The target is a DUF469 domain-containing protein from Gammaproteobacteria.

Target sequence: MSKPKSRRLQKKLYLGEFTEYGFMLSCSLGLESDQDFSKLLDQFISLIESRDLVMAGGGDKTQFEAFIWSAHRYGSATQEDIAVITAWFKALPSVDQLKVSELVDANYGVSF

Starting nanobody, numbered sequentially along the chain: QVQLQESGGGLVQPGGSLRLSCAASGFRIRYYGMYWVRQAPEKGLEWVSTIGPLRGRTYYKDSVKGRFTVSRDNAKNTLYLQMNSLKPEDAAQYYCARDSFMSGGELYRGQGTQVTVSS

Computed backbone of the complex, before any changes:
Amino acid sequence: MSKPKSRRLQKKLYLGEFTEYGFMLSCSLGLESDQDFSKLLDQFISLIESRDLVMAGGGDKTQFEAFIWSAHRYGSATQEDIAVITAWFKALPSVDQLKVSELVDANYGVSF
Amino acid sequence: QVQLQESGGGLVQPGGSLRLSCAASGFRIRYYGMYWVRQAPEKGLEWVSTIGPLRGRTYYKDSVKGRFTVSRDNAKNTLYLQMNSLKPEDAAQYYCARDSFMSGGELYRGQGTQVTVSS
């Protein structure tokens, strides 16, 4: 077993109590125009910003994918965030094949 | 098809500036979060900066905040990284990227552009 890292080192490396969690989302979209997608995306960005969340990813009128995490250093997305965002997408008639992940480590749990 | 092509790297003295460009095709950068990442010979791939879709909210690695500025020109479908006050530790191959987290983590990126900071 490796030795426990100090709290200062855990903070520098985003480990232990300083782990930042986010989640992934993807879906198919049946939108008619790029303008419809731009409106949907703008509304989604407003939603996540209201919860102090940010996104990476994007889409077009046929598909959307994102990784969503906290806007706060050492903050995390929560199960409530997942529930709210899932419900928001499920209420849209244009959305199909919605997939939402569990919480994952935003710094070490996604690939570049 | 998605393609990204970085340019603008070169040799610069410490304290100098460079502006990197990333020409994108096959998608609209306006609708995607875009990244700058870098790789030095003895380091793995390191995140540098993010610009969000539409509104263009920007995020930076702590060590480059205040020195680097990410931006884009949606009409030219081109991403930029303005790098000021360059340090030897900034020397690396720089890539612009668009992620595909839900497609098994494959990252769309170009061949990169080399930034060298002379001693």
């Amino acid at each position: 077993m490796s030795k426990p890292k100090s709290r200062r080192l855990q903070k520098k490396l985003y480990l232990g109590e300083f782990t930042e969690y986010g989640f992934m989302l993807s879906c198919s979209l049946g939108l008619e125009s790029d303008q419809d997608f731009s409106k949907l995306l703008d509304q989604f960005i407003s939603l996540i910003e209201s919860r102090d969340l940010v996104m990476a990813g994007g889409g077009d009128k046929t598909q959307f994918e994102a990784f969503i995490w906290s806007a706060h250093r050492y903050g995390s997305a929560t199960q409530e965030d997942i529930a709210v965002i899932t419900a928001w997408f499920k209420a849209l008639p244009s959305v199909d094949q919605l997939k939402v992940s569990e919480l994952v480590d935003a710094n070490y749990g996604v690939s570049f | 098809q998605v393609q990204l092509q970085e340019s603008g790297g070169g040799l610069v003295q410490p304290g100098g500036s460079l502006r990197l460009s990333c020409a994108a095709s096959g998608f609209r950068i306006r609708y995607y979060g875009m990244y700058w990442v870098r790789q030095a010979p003895e380091k793995g791939l390191e995140w540098v900066s993010t610009i969000g879709p539409l509104r263009g909210r920007t995020y930076y690695k702590d060590s480059v905040k205040g020195r680097f500025t990410v931006s884009r020109d949606n009409a030219k479908n081109t991403l930029y990284l303005q790098m000021n006050s360059l340090k030897p530790e900034d020397a690396a191959q720089y890539y612009c990227a668009r992620d595909s987290f839900m497609s098994g983590g494959e990252l769309y990126r170009g061949q990169g552009t080399q930034v060298t900071v002379s001693s």

Every structure and binding outcome here is predicted, and none is measured.

The first mutant swaps the nanobody's Tyr32 to Phe in CDR1 and Met102 to Phe in CDR3. It scores far below the start, which remains the working design. Tyr32 lies against target Gly58 and Gly59 and hydrogen-bonds to Gln63, a bond that Phe has no hydroxyl to make. Met102 contacts target Met24, Leu25, Ser26 and Glu65. The mutant cannot be placed reliably on the target, so its own contacts are unknown.

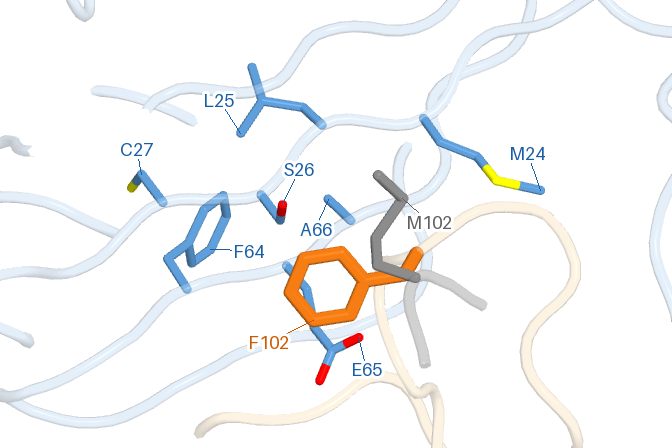
Met102 to Phe is overlaid on the earlier pose near target Met24, Ser26 and Glu65, with the old side chain gray, the new one orange and the target blue. Each close-up shows one of several predicted models, with close polar atoms joined by dashes; the text counts only contacts that most of the models share.

Pairing Met102 to Phe with Arg55 to Asn in CDR2 reduces predicted binding. Arg55 grips a target helix, forming salt bridges with Asp42 and Glu49, hydrogen-bonding to Ser46 and the Asp42 backbone, and resting on Ile45. The short, neutral Asn holds none of these, a likely cost. Phe102 still meets target Met24, Leu25 and Ser26 but loses Glu65, and binder Tyr32 loses its bond to Gln63.

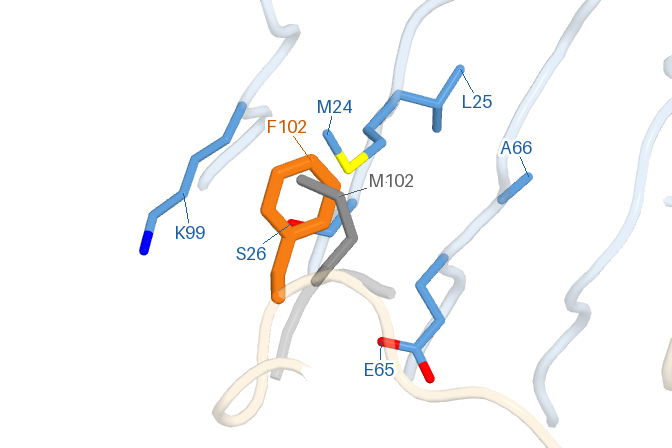
Met102 to Phe is shown beside target Met24, Leu25, Ser26 and Glu65.

With Arg57 to Leu in CDR2 and Phe101 to Arg in CDR3, predicted affinity decreases. Binder position 57 only grazes the target with either residue. Phe101, however, sits against target Ala56, Phe67 and Val110, whereas Arg merely brushes Met24. A charged side chain probably suits this nonpolar patch poorly.

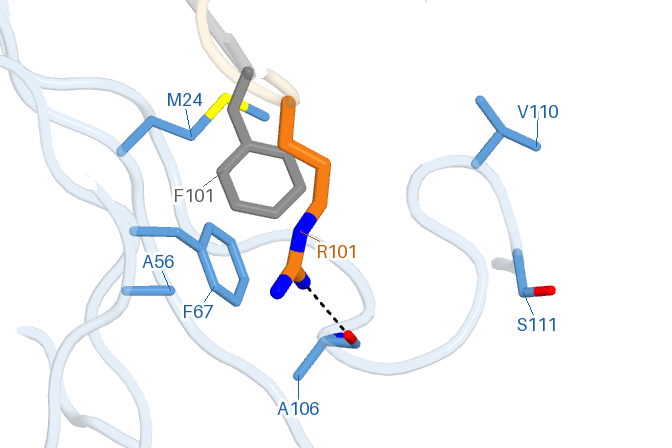
Phe101 to Arg appears with target Met24, Ala56, Phe67 and Val110.

Swapping Arg28 to Gln in CDR1 along with Arg55 to Asn is predicted to impair binding. Gln28 gives up a salt bridge to target Asp34, and Asn55 again lets go of the helix. Both swaps take a positive charge away from acidic partners, though more contacts disappear at position 55.

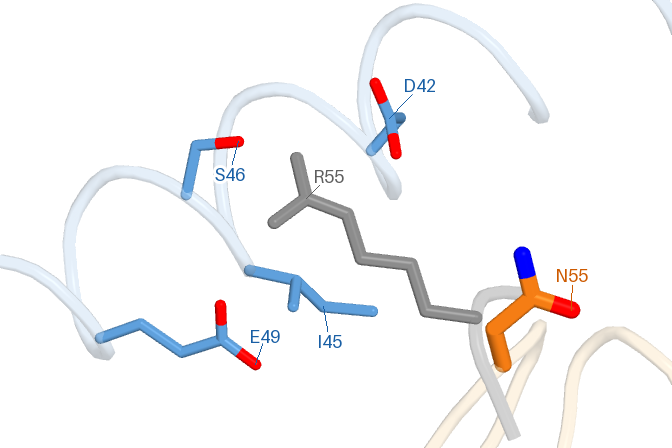
Arg55 to Asn is drawn with target Asp42, Ile45, Ser46 and Glu49.

The next mutant, Tyr31 to Ser in CDR1 with Pro53 to Tyr in CDR2, scores far below the working design. Tyr31 nestles against target Phe37, Ser38 and Leu41 while its backbone bonds to that of Gly59, and Pro53 rests on target Met55. No dependable complex emerges. Ser may leave the helix surface uncovered, and Tyr may be too large for the proline's place.

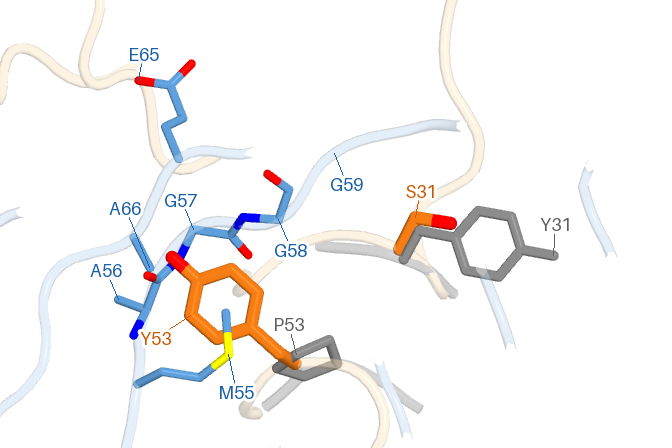
Tyr31 to Ser and Pro53 to Tyr are overlaid on the earlier pose along target Met55 to Gly59.

When Tyr31 to Asn accompanies Pro53 to Tyr, predicted binding is greatly reduced. The binding mode is again uncertain. Like Ser, Asn lacks a broad ring to lay against the target helix, but the shared swap at position 53 could account for both results.

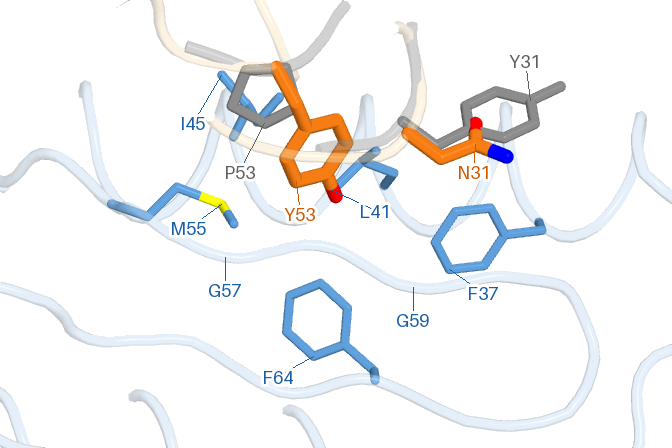
Tyr31 to Asn and Pro53 to Tyr are set on the earlier pose near target Phe37, Leu41 and Met55.

Combining Pro53 to Tyr with Phe101 to Val sharply lowers predicted affinity. Val offers less surface to the target's nonpolar patch, although there is no trustworthy structure to confirm an effect. All three mutants with Tyr53 behave alike, which casts suspicion on replacing the compact, rigid proline without isolating it.

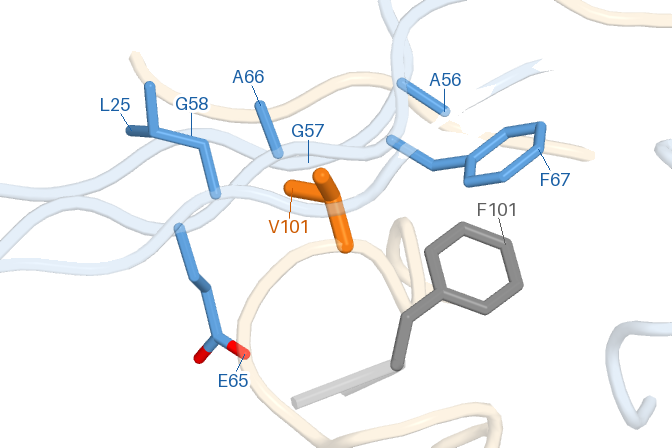
Phe101 to Val is overlaid on the earlier pose near target Ala56, Glu65 and Phe67.

Swapping Gly33 to Ser in CDR1 and Ser100 to Gly in CDR3 is predicted to improve binding greatly, and this mutant becomes the working design. Gly33 offers only a backbone hydrogen bond to Gly57 on a target strand. Ser keeps it, adds another to the Gly57 backbone, and fits against Ala56 and Gly57. A small polar side chain plausibly suits a strand whose glycines leave the backbone accessible. Gly100 makes no lasting contact, but it could contribute through loop shape.

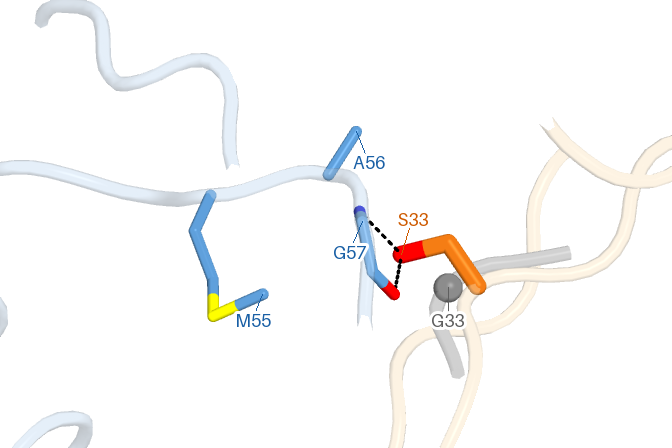
Gly33 to Ser is shown against target Met55, Ala56 and Gly57.

On this new background, Ser33 to Asp with Leu54 to Phe in CDR2 scores far below the working design. The prediction settles on no reliable arrangement. Asp may press a poorly solvated charge against the strand where Ser fits, while Phe may crowd the spot Leu54 fills among target Leu41, Asp42 and Ile45.

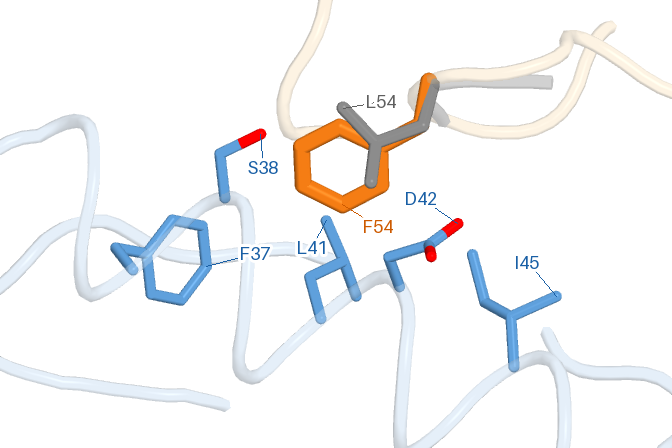
Leu54 to Phe is set on the earlier pose beside target Leu41, Asp42 and Ile45.

For Arg55 to Val with Met102 to His, predicted affinity falls steeply. Val can neither reach nor neutralize the acidic residues that Arg55 engages. His102 loses the contact that Met makes with target Gln63 in the working design, and the bond from binder Arg30 to target Ser38 also goes. The cost may be spread across these sites.

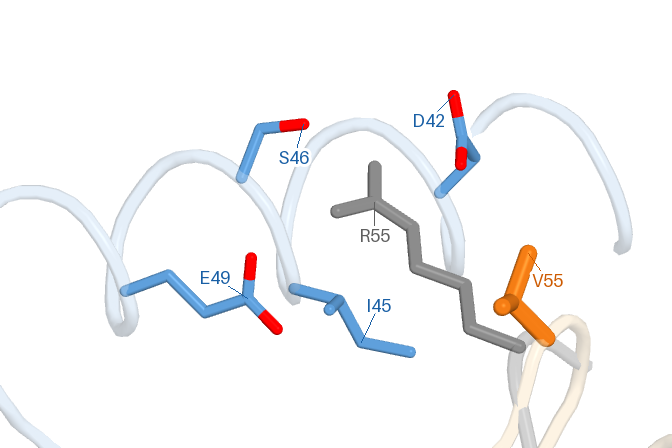
Arg55 to Val appears with target Asp42, Ile45, Ser46 and Glu49.

Returning Ser33 to Gly while swapping Gly104 to Thr in CDR3 leaves predicted binding much reduced. Position 33 retains only its backbone bond to target Gly57, and binder Tyr31 slips off target Ser38. Position 104 has no stable contact with either residue. Since Gly100 is still present, the result supports a role for Ser33, although Thr104 could also disturb its loop.

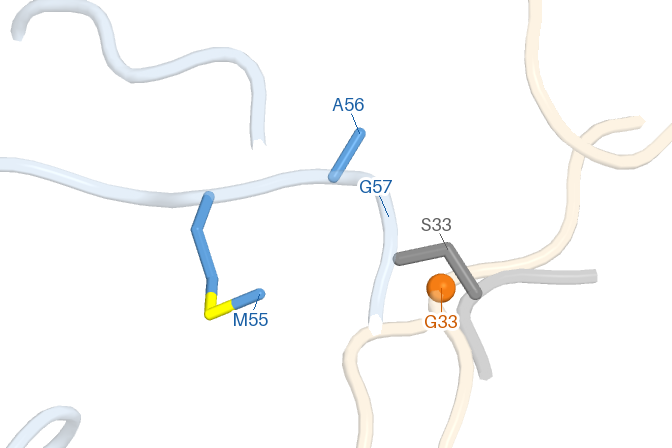
Ser33 to Gly is drawn beside target Met55, Ala56 and Gly57.

A mutant carrying Tyr31 to Phe and Arg55 to Gly is predicted to impair binding severely. Phe31 preserves the contacts with target Phe37, Ser38 and Gly59, but lacks the hydrogen bond that Tyr makes to the Asp34 backbone in the working design. Gly55 abandons the whole arginine network, probably the larger loss.

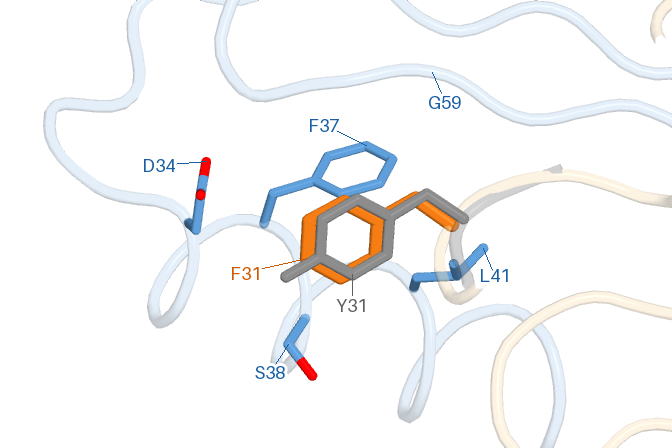
Tyr31 to Phe is shown among target Asp34, Phe37, Ser38, Leu41 and Gly59.

Ser33 to Tyr, together with Leu107 to His in CDR3, scores far below the working design. The new contacts cannot be read with confidence. A bulky ring seems unlikely to fit where Ser meets the target strand, and His is a more polar partner than Leu for target Phe112.

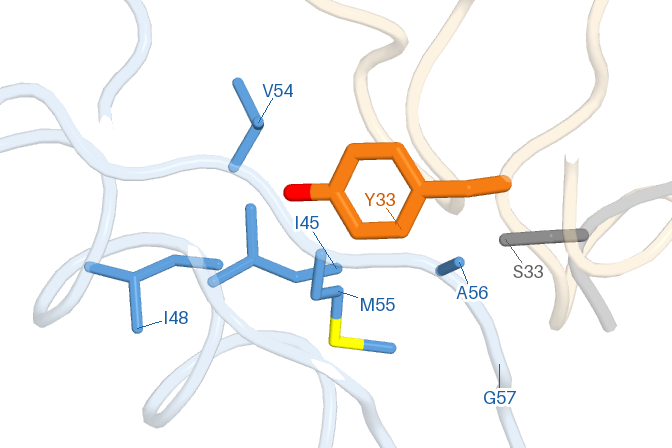
Ser33 to Tyr appears near target Ile45, Met55, Ala56 and Gly57.

With Arg28 to Thr and Ser103 to Asp in CDR3, predicted affinity increases, and both swaps join the working design. Neither new residue holds a steady contact, and the salt bridge to target Asp34 is gone. The nanobody shifts, so that Phe101 lies against target Gly57 while Ser33 keeps only its hydrogen bonds there. Binder Arg30 and Arg57 lose their links to target Ser38 and Glu49, respectively. These contacts do not explain the gain.

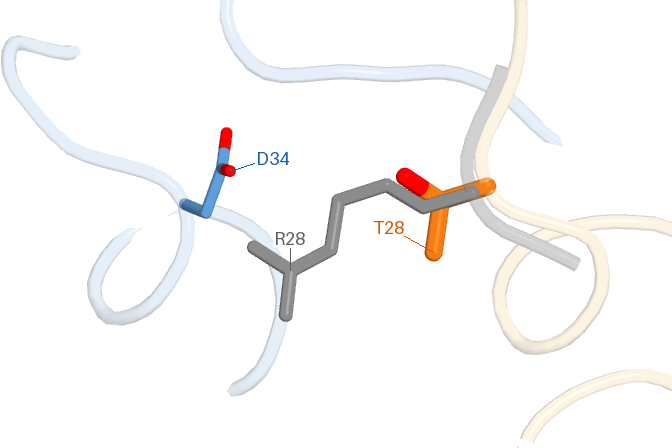
Arg28 to Thr is drawn with target Asp34.

Adding Met102 to Phe and Gly105 to Asn in CDR3 leaves predicted binding essentially unchanged, so neither is kept. Phe102 maintains the contact with target Glu65 and adds Ser26, Asn105 only skims Met24, and binder Tyr32 loses its bond to Gln63. Phe102 is thus tolerable here, which hints that Tyr32 to Phe hurts the first mutant, though the backgrounds differ.

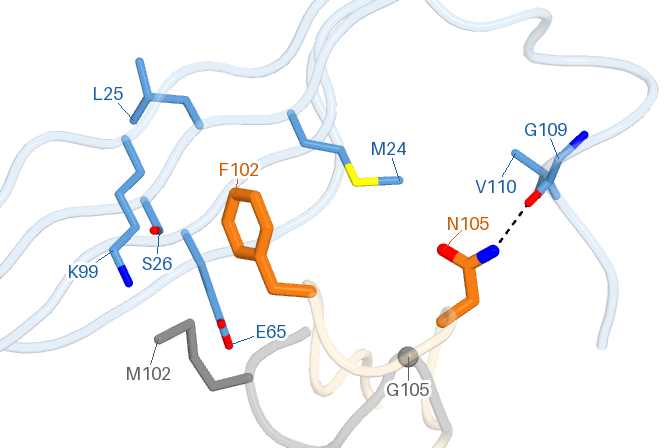
Met102 to Phe and Gly105 to Asn are shown near target Met24, Ser26 and Glu65, with the old binder overlaid on the new pose.

Swapping Arg30 to Phe and Tyr32 to Val, both in CDR1, reduces predicted binding. Arg30 has only a glancing contact with target Ser38 to lose. Val32 still touches target Gly58 but gives up Gly59 and the bond to Gln63. The nanobody also moves, and Tyr31 loses its bond to the target Asp34 backbone. The missing Tyr32 is the likelier cause.

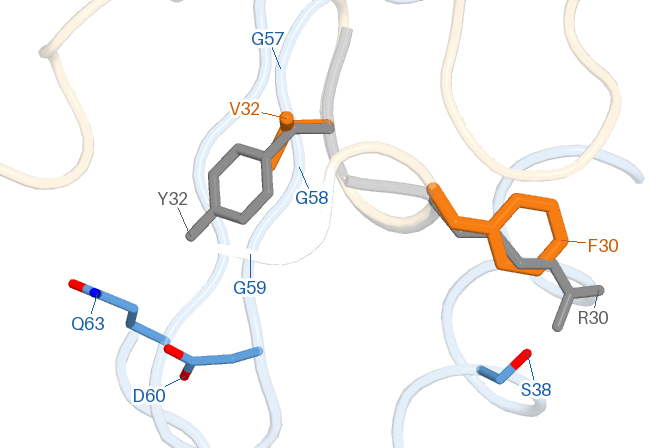
Tyr32 to Val and Arg30 to Phe appear with target Ser38, Gly58, Gly59 and Gln63.

The best design overall carries Arg28 to Thr, Gly33 to Ser, Ser100 to Gly and Ser103 to Asp. It scores far above the start, and its interface is predicted with confidence.

Final sequence: QVQLQESGGGLVQPGGSLRLSCAASGFTIRYYSMYWVRQAPEKGLEWVSTIGPLRGRTYYKDSVKGRFTVSRDNAKNTLYLQMNSLKPEDAAQYYCARDGFMDGGELYRGQGTQVTVSS

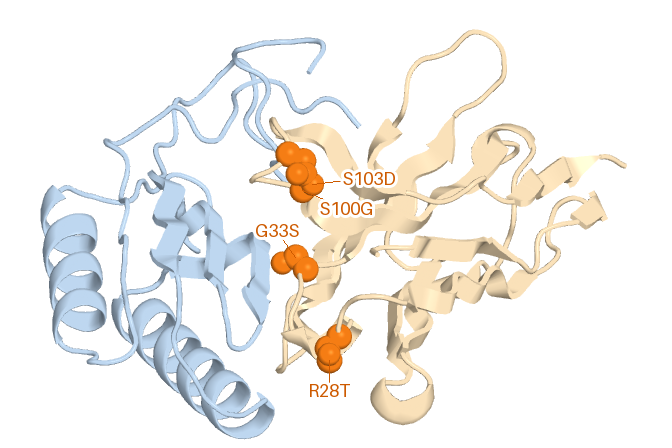
The whole final complex shows the target in pale blue, the binder in pale orange and the side chains that differ from the start as orange spheres.

Against this target, the predictions favor a binder that fits closely along the glycine-rich strand and holds the neighboring helix. On the strand, that means a small hydrogen-bonding Ser at binder position 33, Tyr at 32 to reach target Gln63, and a compact Pro at 53. On the helix, it means Tyr at 31, Leu at 54 and a long, positive Arg at 55 to pair with target Asp42 and Glu49. Binder Phe101 and Leu107 supply nonpolar contact, while position 102 seems more permissive and the salt bridge from 28 is dispensable.

Because the swaps come in pairs, these individual preferences are inferences. Taken together, the predictions disfavor bulk or negative charge at binder position 33, a large ring at 53, small replacements for the aromatic residues at 31, 32 and 101, a positive charge at 101, and a short, neutral residue in place of Arg55.